# Fitting a nanobody to a DUF559 domain

The target, a bacterial DUF559 domain-containing protein, poses a problem of mixed chemistry. Leucines and aromatic rings lie among charged side chains, so a binder has to cover greasy surface without stranding a charge. No experiment lies behind these pages: every structure and outcome is computed.

Target: MKSELERRFLQHLYETGRRLPDQAQPLLPDYPARPDFYYEEARACVFCDGPVHDQPEVRAEDDRVRGDLRDLGYRMIVIRYDQDLEEQTQKYADVFG

Starting nanobody: QVQLQESGGGLVQAGGSLRLSCAASGTTFRIIAMGWYRQAPGKEREFVAAISRRGLTLYADSVKGRFTISRDNAKNTVYLQMNSLKPEDTAVYYCAVTVEDDDDGTIYRYWGQGTQVTVSS

Folding the sequences together gives this model.
Amino acid sequence: MKSELERRFLQHLYETGRRLPDQAQPLLPDYPARPDFYYEEARACVFCDGPVHDQPEVRAEDDRVRGDLRDLGYRMIVIRYDQDLEEQTQKYADVFG
Amino acid sequence: QVQLQESGGGLVQAGGSLRLSCAASGTTFRIIAMGWYRQAPGKEREFVAAISRRGLTLYADSVKGRFTISRDNAKNTVYLQMNSLKPEDTAVYYCAVTVEDDDDGTIYRYWGQGTQVTVSS
Repeated sequence: MKSELERRFLQHLYETGRRLPDQAQPLLPDYPARPDFYYEEARACVFCDGPVHDQPEVRAEDDRVRGDLRDLGYRMIVIRYDQDLEEQTQKYADVFG
Repeated sequence: QVQLQESGGGLVQAGGSLRLSCAASGTTFRIIAMGWYRQAPGKEREFVAAISRRGLTLYADSVKGRFTISRDNAKNTVYLQMNSLKPEDTAVYYCAVTVEDDDDGTIYRYWGQGTQVTVSS
């Protein structure tokens, strides 16, 4: 678990008055993957990507999994460690509020 | 309008426990998050814990492992179980809830009046 980025993300959502996710690391019914967070009404998967996700082999696996989820009709939201949290969450106000 | 009623504060010895409660009442709202902040004298108000509509919890590092947040959706009530209390936990604790208007989806934040927690050594 990428607890620091995930914690910062959740705390930011709460402190700025936005929607918190419905689930953390749920097992999805139609794909063997666990997003970091999930919003039921939006069918949105959130991934919090720390620095390890800049490694080529991790990126390749990320691309495969996230592409598969997108093909299944999930919305994909990636929150990166190296970008401003408010700017990233503001982009998805239809999901986060 | 949403109204918040906090209870459960008081004086306790270090190492002791307290349970705070905050009940939300009012009309035409959906509670999407409930939580607690605290403010010690001369300090800024700080985040303590929050819980989502479906029970996902979040804690400040300073309280993790000692405090437990929970909610009773039937009563629109959030609880903060505070164990292993320390003098530095002494503060006024504020309930804060986030609601969504059923009609247009506007999101509002409401605050309780605060309840004093004092931990003596």

Numbering runs sequentially along each chain, not by an antibody scheme. Each variant is built on the parent, meaning the best design so far, and every swap is in the binder.

## The binding loops

Computationally, the binder carrying Asp102Arg binds comparably to the parent. Neither side chain at this CDR3 position holds a lasting target contact, which may explain why reversing the charge matters little. Binder Thr98 stops touching target Gly17, and the swap is not kept.

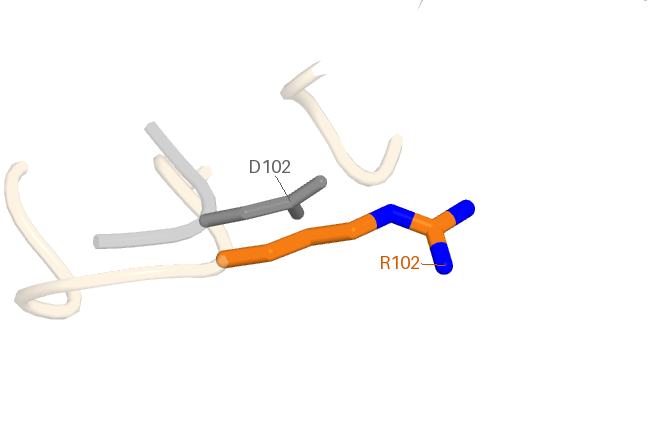
Asp102Arg, with no target residue near enough to draw; close-ups show old side chains in gray, new ones in orange and target residues in blue. These views use one predicted model apiece and draw its polar contacts as dashes; the text follows the consensus of the predictions, so the two can differ.

Ser52Asn yields a binder predicted to grip far less firmly than the parent. In CDR2, Ser52 rests against target Leu20 and hydrogen-bonds to the backbone of Pro21. The variant finds no reliable binding position, perhaps because asparagine is too large here.

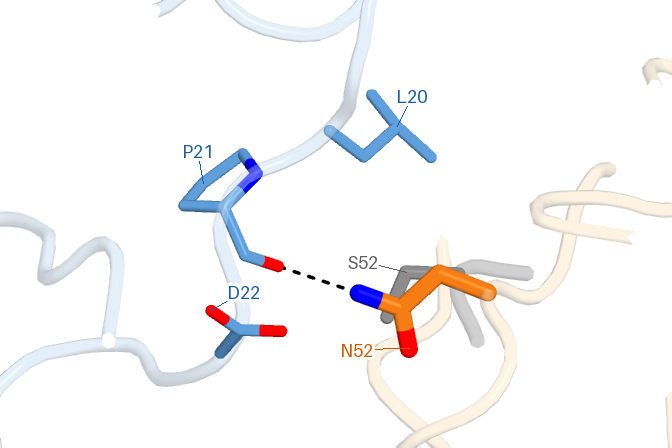
Ser52Asn beside target Leu20, Pro21 and Asp22.

Per the model, Met34Leu, Ser52Ala and Ala96Trp together probably impair recognition severely. In the parent, Met34 grazes target Tyr14 and the Ala96 backbone hydrogen-bonds to it. Tryptophan adds bulk while alanine removes the Ser52 hydroxyl, but with no dependable complex, no single swap can be blamed.

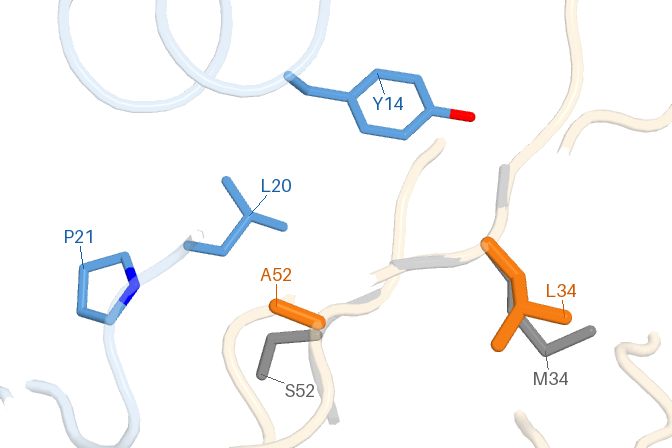
Ser52Ala and Met34Leu laid onto the parent's pose, with target Tyr14, Leu20 and Pro21.

With Arg54Ser, Leu56Val and Glu100Gln, predicted affinity falls sharply. The swaps remove the charges that pair Arg54 with target Glu40 and Glu100 with target Arg19. They also shorten Leu56, which lies against target Leu10, Pro21 and Phe37. Any of these could explain why the docking becomes uncertain.

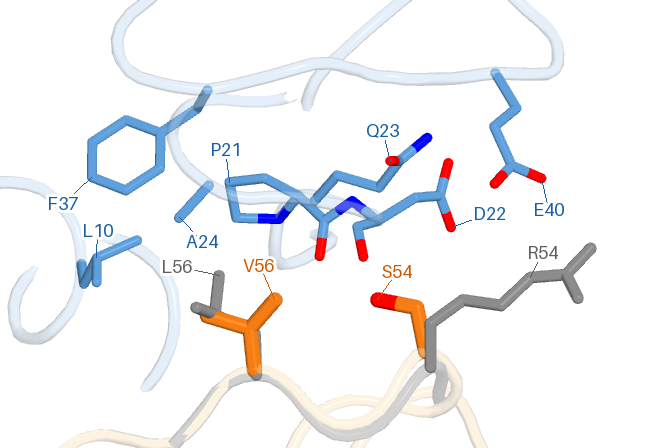
Leu56Val and Arg54Ser laid onto the parent's pose, with target Leu10, Pro21, Asp22, Phe37 and Glu40.

## Along the target's Tyr14 helix

The binder carrying Leu58Ser computes as far less favorable than the parent. Leu58, in CDR2, covers target Leu10 and Gln11. A small, polar serine presumably leaves that surface poorly covered, and no clear binding mode emerges.

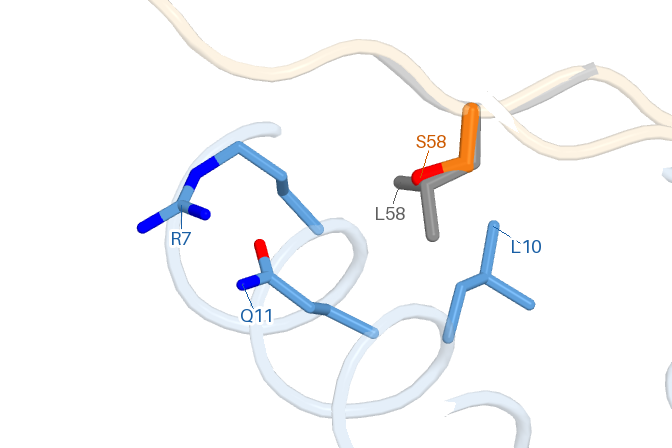
Leu58Ser laid onto the parent's pose, with target Arg7, Leu10 and Gln11.

Ala96Arg yields a binder expected to grip about as firmly as the parent. This CDR3 position keeps its backbone hydrogen bond to target Tyr14 and adds packing against it. However, binder Arg109 trades its bond to the Tyr14 backbone for contact with Gly17, and binder Arg30 nears the like-charged target Arg19. Gains and losses may cancel, and the parent stays.

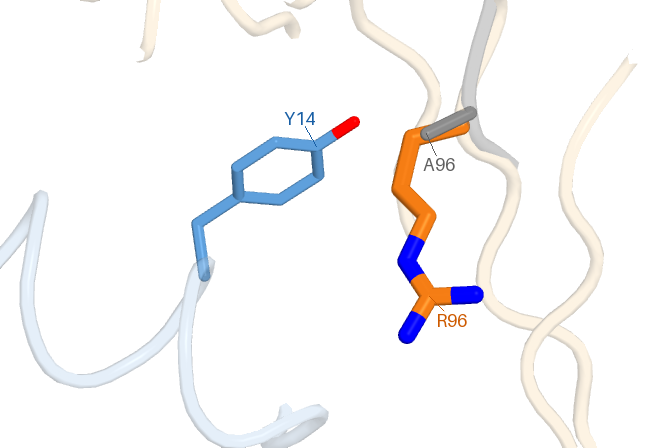
Ala96Arg beside target Tyr14.

Per the model, Gly35Leu probably does great harm to recognition. The backbone of Gly35, in CDR1, hydrogen-bonds to target Tyr14. Having no side chain likely leaves room for the ring, whereas leucine gives no convincing complex.

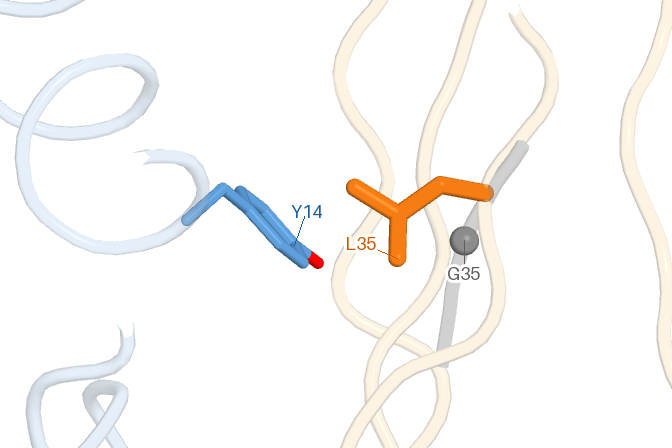
Gly35Leu beside target Tyr14.

When Leu56Ser modifies the binder, its predicted affinity drops steeply. The nonpolar patch of target Leu10, Pro21 and Phe37 offers a hydroxyl little in exchange for lost leucine packing, which may be why the binder fails to settle.

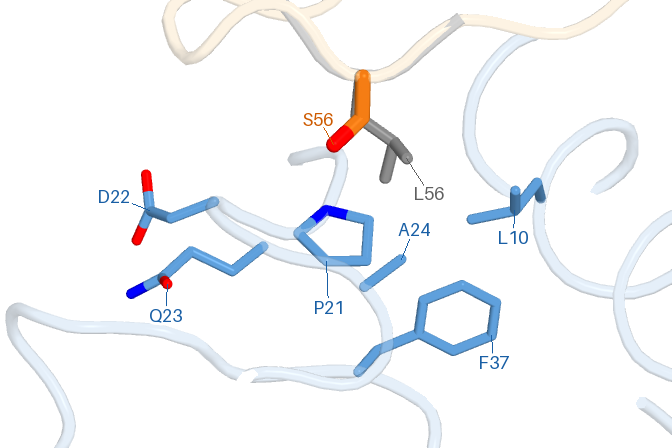
Leu56Ser laid onto the parent's pose, with target Leu10, Pro21, Phe37 and neighbors.

Computationally, the binder carrying Arg109Gln binds more favorably than the parent. In CDR3, arginine hydrogen-bonds to the backbone of target Tyr14, while glutamine only brushes that residue, so the contacts do not explain the gain. This variant becomes the parent.

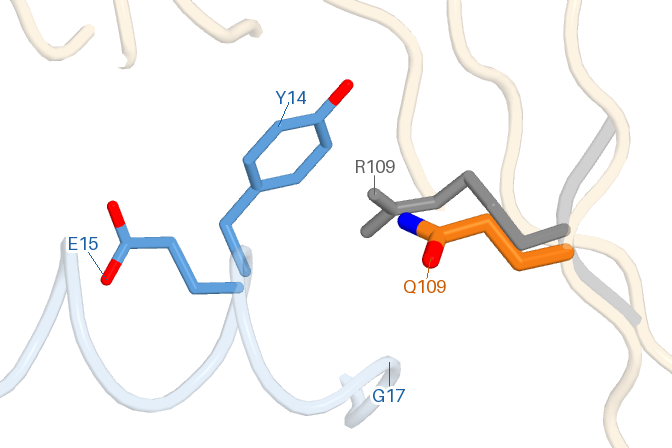
Arg109Gln near target Tyr14, Glu15 and Gly17.

## CDR2 and its surroundings

Leu58Tyr yields a binder with a far weaker predicted grip than the parent. Leu58 now lies against target Arg7 as well as Leu10 and Gln11. Tyrosine, like serine, leaves the docking unresolved, suggesting a need for leucine's size and shape.

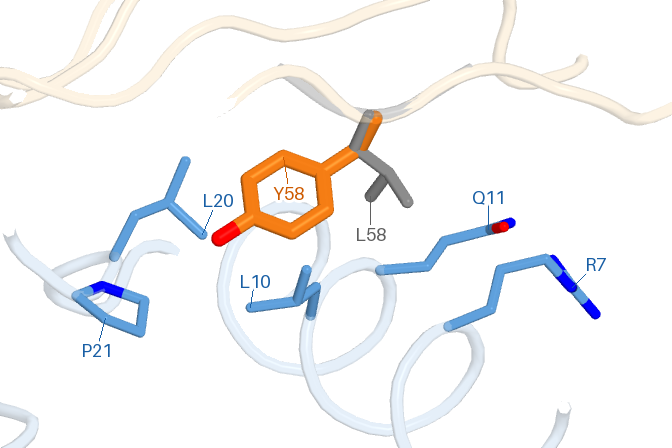
Leu58Tyr laid onto the parent's pose, with target Arg7, Leu10, Gln11, Leu20 and Pro21.

Per the model, Ala50Asp, Leu58Phe and Glu100Leu probably impair recognition greatly. They put a charge where Ala50 meets target Tyr14, a ring in place of Leu58, and a hydrocarbon where Glu100 pairs with target Arg19. No trustworthy complex results, and their effects cannot be separated.

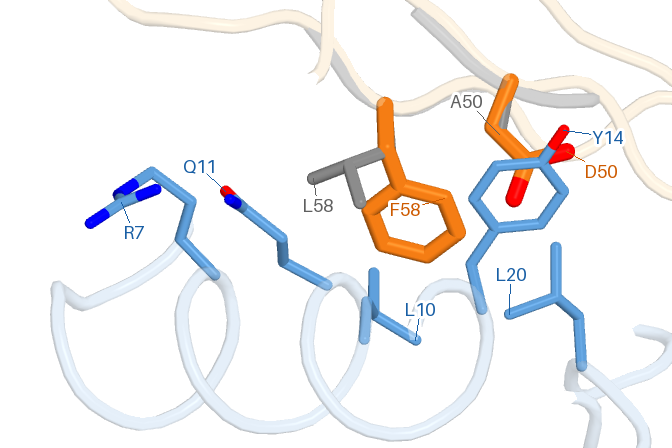
Leu58Phe and Ala50Asp laid onto the parent's pose, with target Arg7, Leu10, Gln11, Tyr14 and Leu20.

With Ala33Arg, Met34Phe and Leu56Phe, expected affinity falls a long way. Ala33, in CDR1, nestles against target Tyr14 and Leu20. All three swaps add bulk, so crowding is a plausible reason that the binder cannot be placed reliably.

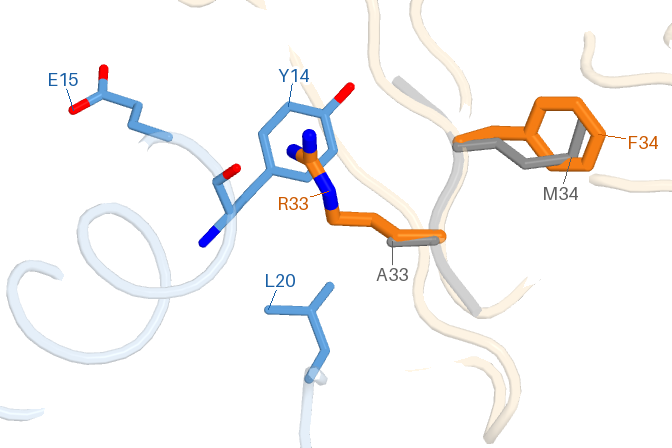
Ala33Arg and Met34Phe laid onto the parent's pose, with target Tyr14, Glu15 and Leu20.

The binder carrying Leu56Phe alone computes as far less favorable than the parent. This swap is thus enough to unsettle the complex. Phenylalanine is hydrophobic, but its flat ring may fit poorly against target Leu10, Pro21 and Phe37.

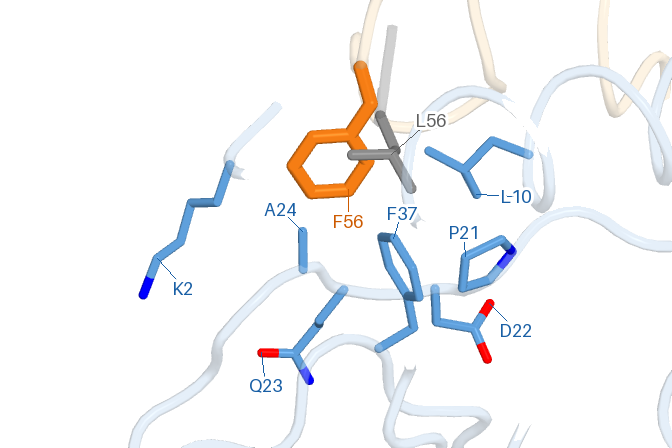
Leu56Phe among target Leu10, Pro21, Phe37 and neighbors.

Tyr59Asn, Asp102Arg and Asp104Thr yield a binder predicted to grip more firmly than the parent. Position 59 gives up a glancing touch on target Arg7, position 104 still has no lasting contact, and Arg102 forms a salt bridge with target Glu41. Less negative charge on CDR3 may suit this acidic loop, but Asp102Arg alone made little difference earlier, so credit stays with the group. All three carry forward.

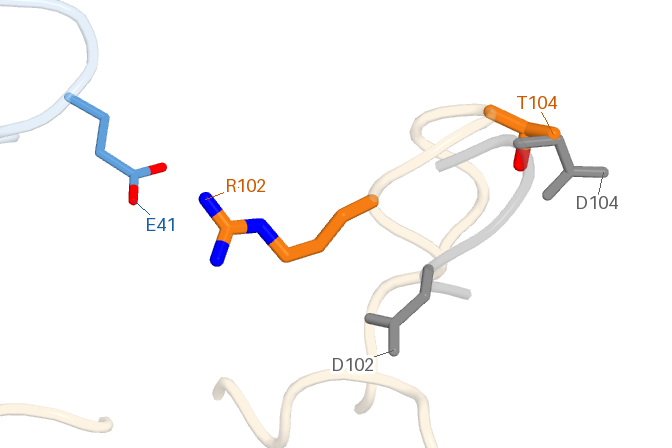
Asp102Arg and Asp104Thr, with target Glu41.

Per the model, Leu56Lys probably damages recognition badly. Lysine brings a charge to the nonpolar patch around target Phe37, where burial would be costly, and no credible docking appears.

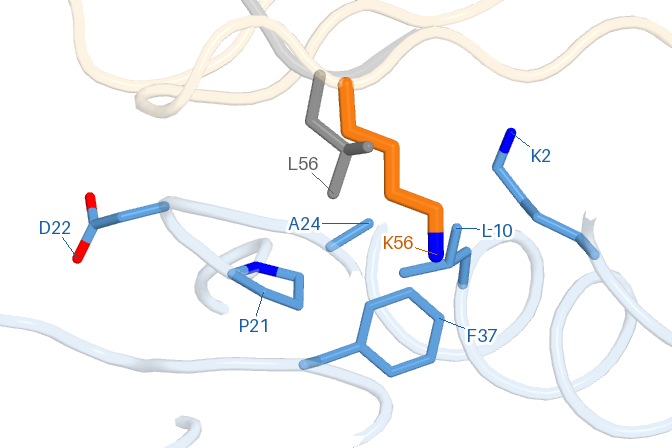
Leu56Lys laid onto the parent's pose, with target Leu10, Pro21, Phe37 and neighbors.

Through Ser52Gly, predicted affinity rises. Glycine gives up the hydrogen bond to target Pro21 and scarcely meets Leu20, while binder Leu58 stops packing against target Arg7. In exchange, binder Leu56 reaches target Gln23 and Ala24, and binder Arg30 moves clear of target Arg19. Together with the asparagine result, this suggests that room for CDR2 to settle matters more than the hydroxyl. This variant is the new parent.

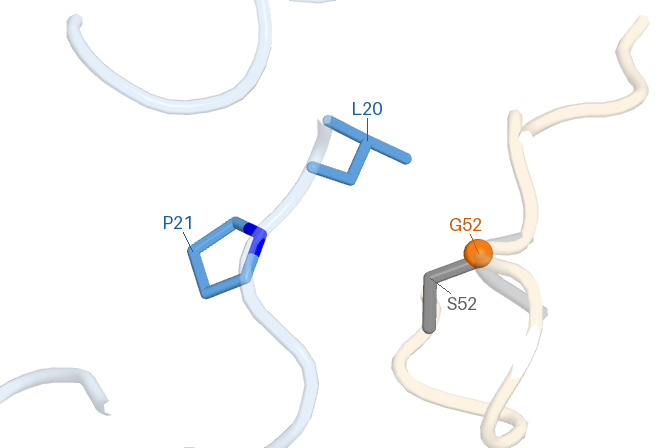
Ser52Gly beside target Leu20 and Pro21.

## The target's acidic rim

Computationally, the binder carrying Arg30Trp, Arg54Gly and Arg102Asn binds far less favorably than the parent. Positions 30 and 102 lose their salt bridges to target Glu41, and position 54 loses its bridge to Glu40. Binder Arg53 also releases Glu40 and Leu56 leaves Pro21, though Thr98 touches target Gly17. Lost charge pairing is the likely cause, with each swap's share unknown.

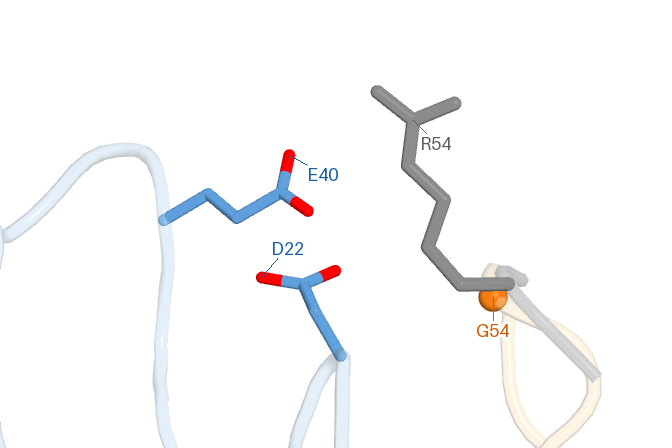
Arg54Gly near target Asp22 and Glu40.

Ala33Leu, Arg53His and Glu100Tyr yield a binder with a much looser predicted grip. The parent's bridges from Arg53 to target Asp22 and Glu40, and from Glu100 to Arg19, vanish as the binder docks elsewhere. Leu33 meets target Tyr31 and Pro32, the His53 backbone bonds to Asp68, and Tyr100 lies against Asp71, Leu72 and Gly73. These new contacts apparently do not make up for the old.

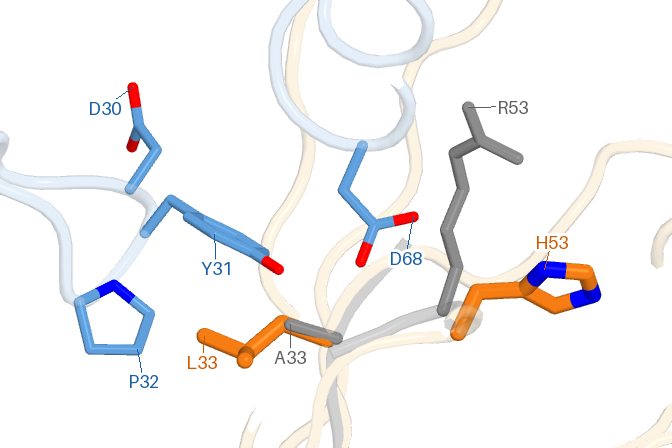
Ala33Leu and Arg53His, with the parent laid onto the variant's pose near target Asp30, Tyr31, Pro32 and Asp68.

Per the model, Arg30Lys probably weakens recognition greatly. Lysine keeps the charge in CDR1 but hardly reaches target Glu41. Binder Arg102 loses its bridge to Glu41 too, and binder Thr57 its backbone bond to target Lys2. Arginine's longer reach and forked tip may help hold this rim together.

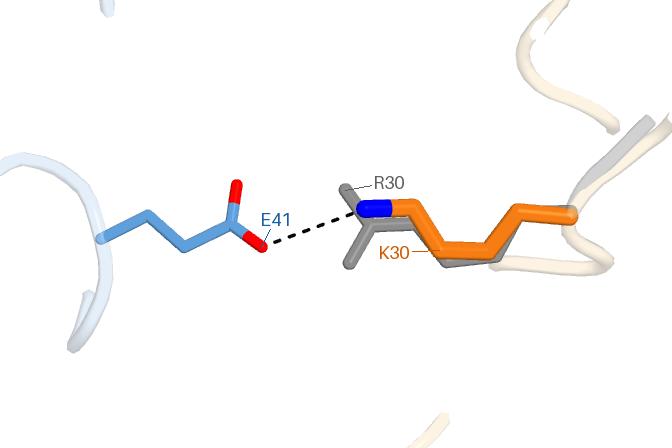
Arg30Lys beside target Glu41.

## What this target wants

The best design carries Ser52Gly, Tyr59Asn, Asp102Arg, Asp104Thr and Arg109Gln. It is predicted to bind far better than the starting nanobody, with a confidently modelled interface.

Final nanobody: QVQLQESGGGLVQAGGSLRLSCAASGTTFRIIAMGWYRQAPGKEREFVAAIGRRGLTLNADSVKGRFTISRDNAKNTVYLQMNSLKPEDTAVYYCAVTVEDRDTGTIYQYWGQGTQVTVSS

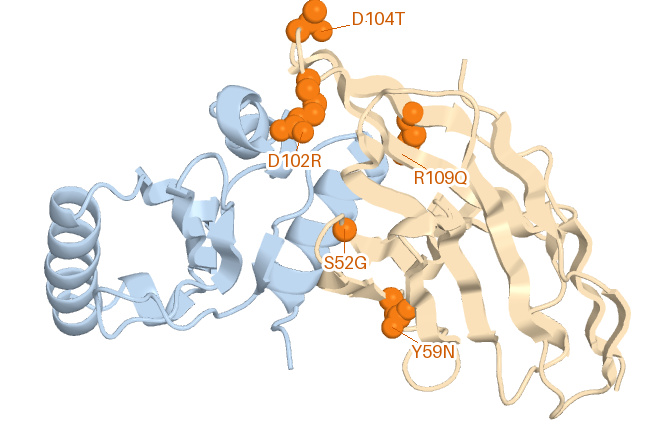
The final complex, with the target pale blue, the binder pale orange and side chains that differ from the start as orange spheres.

The predictions favor a close fit around target Tyr14, where binder Ala33, Gly35 and Ala50 are small and framework Tyr37 and Phe47 supply aromatic packing. Position 96 bonds through its backbone and tolerates arginine. In CDR2, they favor glycine at 52 and leucine at both 56 and 58, covering target Leu10, Leu20, Pro21 and Phe37.

At the edges, they favor complementary charges: binder Arg30 and Arg102 toward target Glu41, Arg53 and Arg54 toward Asp22 and Glu40, Glu100 toward Arg19, and Asp61 toward Arg7. Much of that rests on contacts and grouped swaps, with only Arg30 shown by a single swap to matter. Glutamine is preferred to arginine at 109.

The changes to avoid, by these predictions, are added bulk at 35 or 52, polar or aromatic replacements for either leucine, and stripping the arginines that face the acidic rim. At position 30, even lysine is a poor substitute.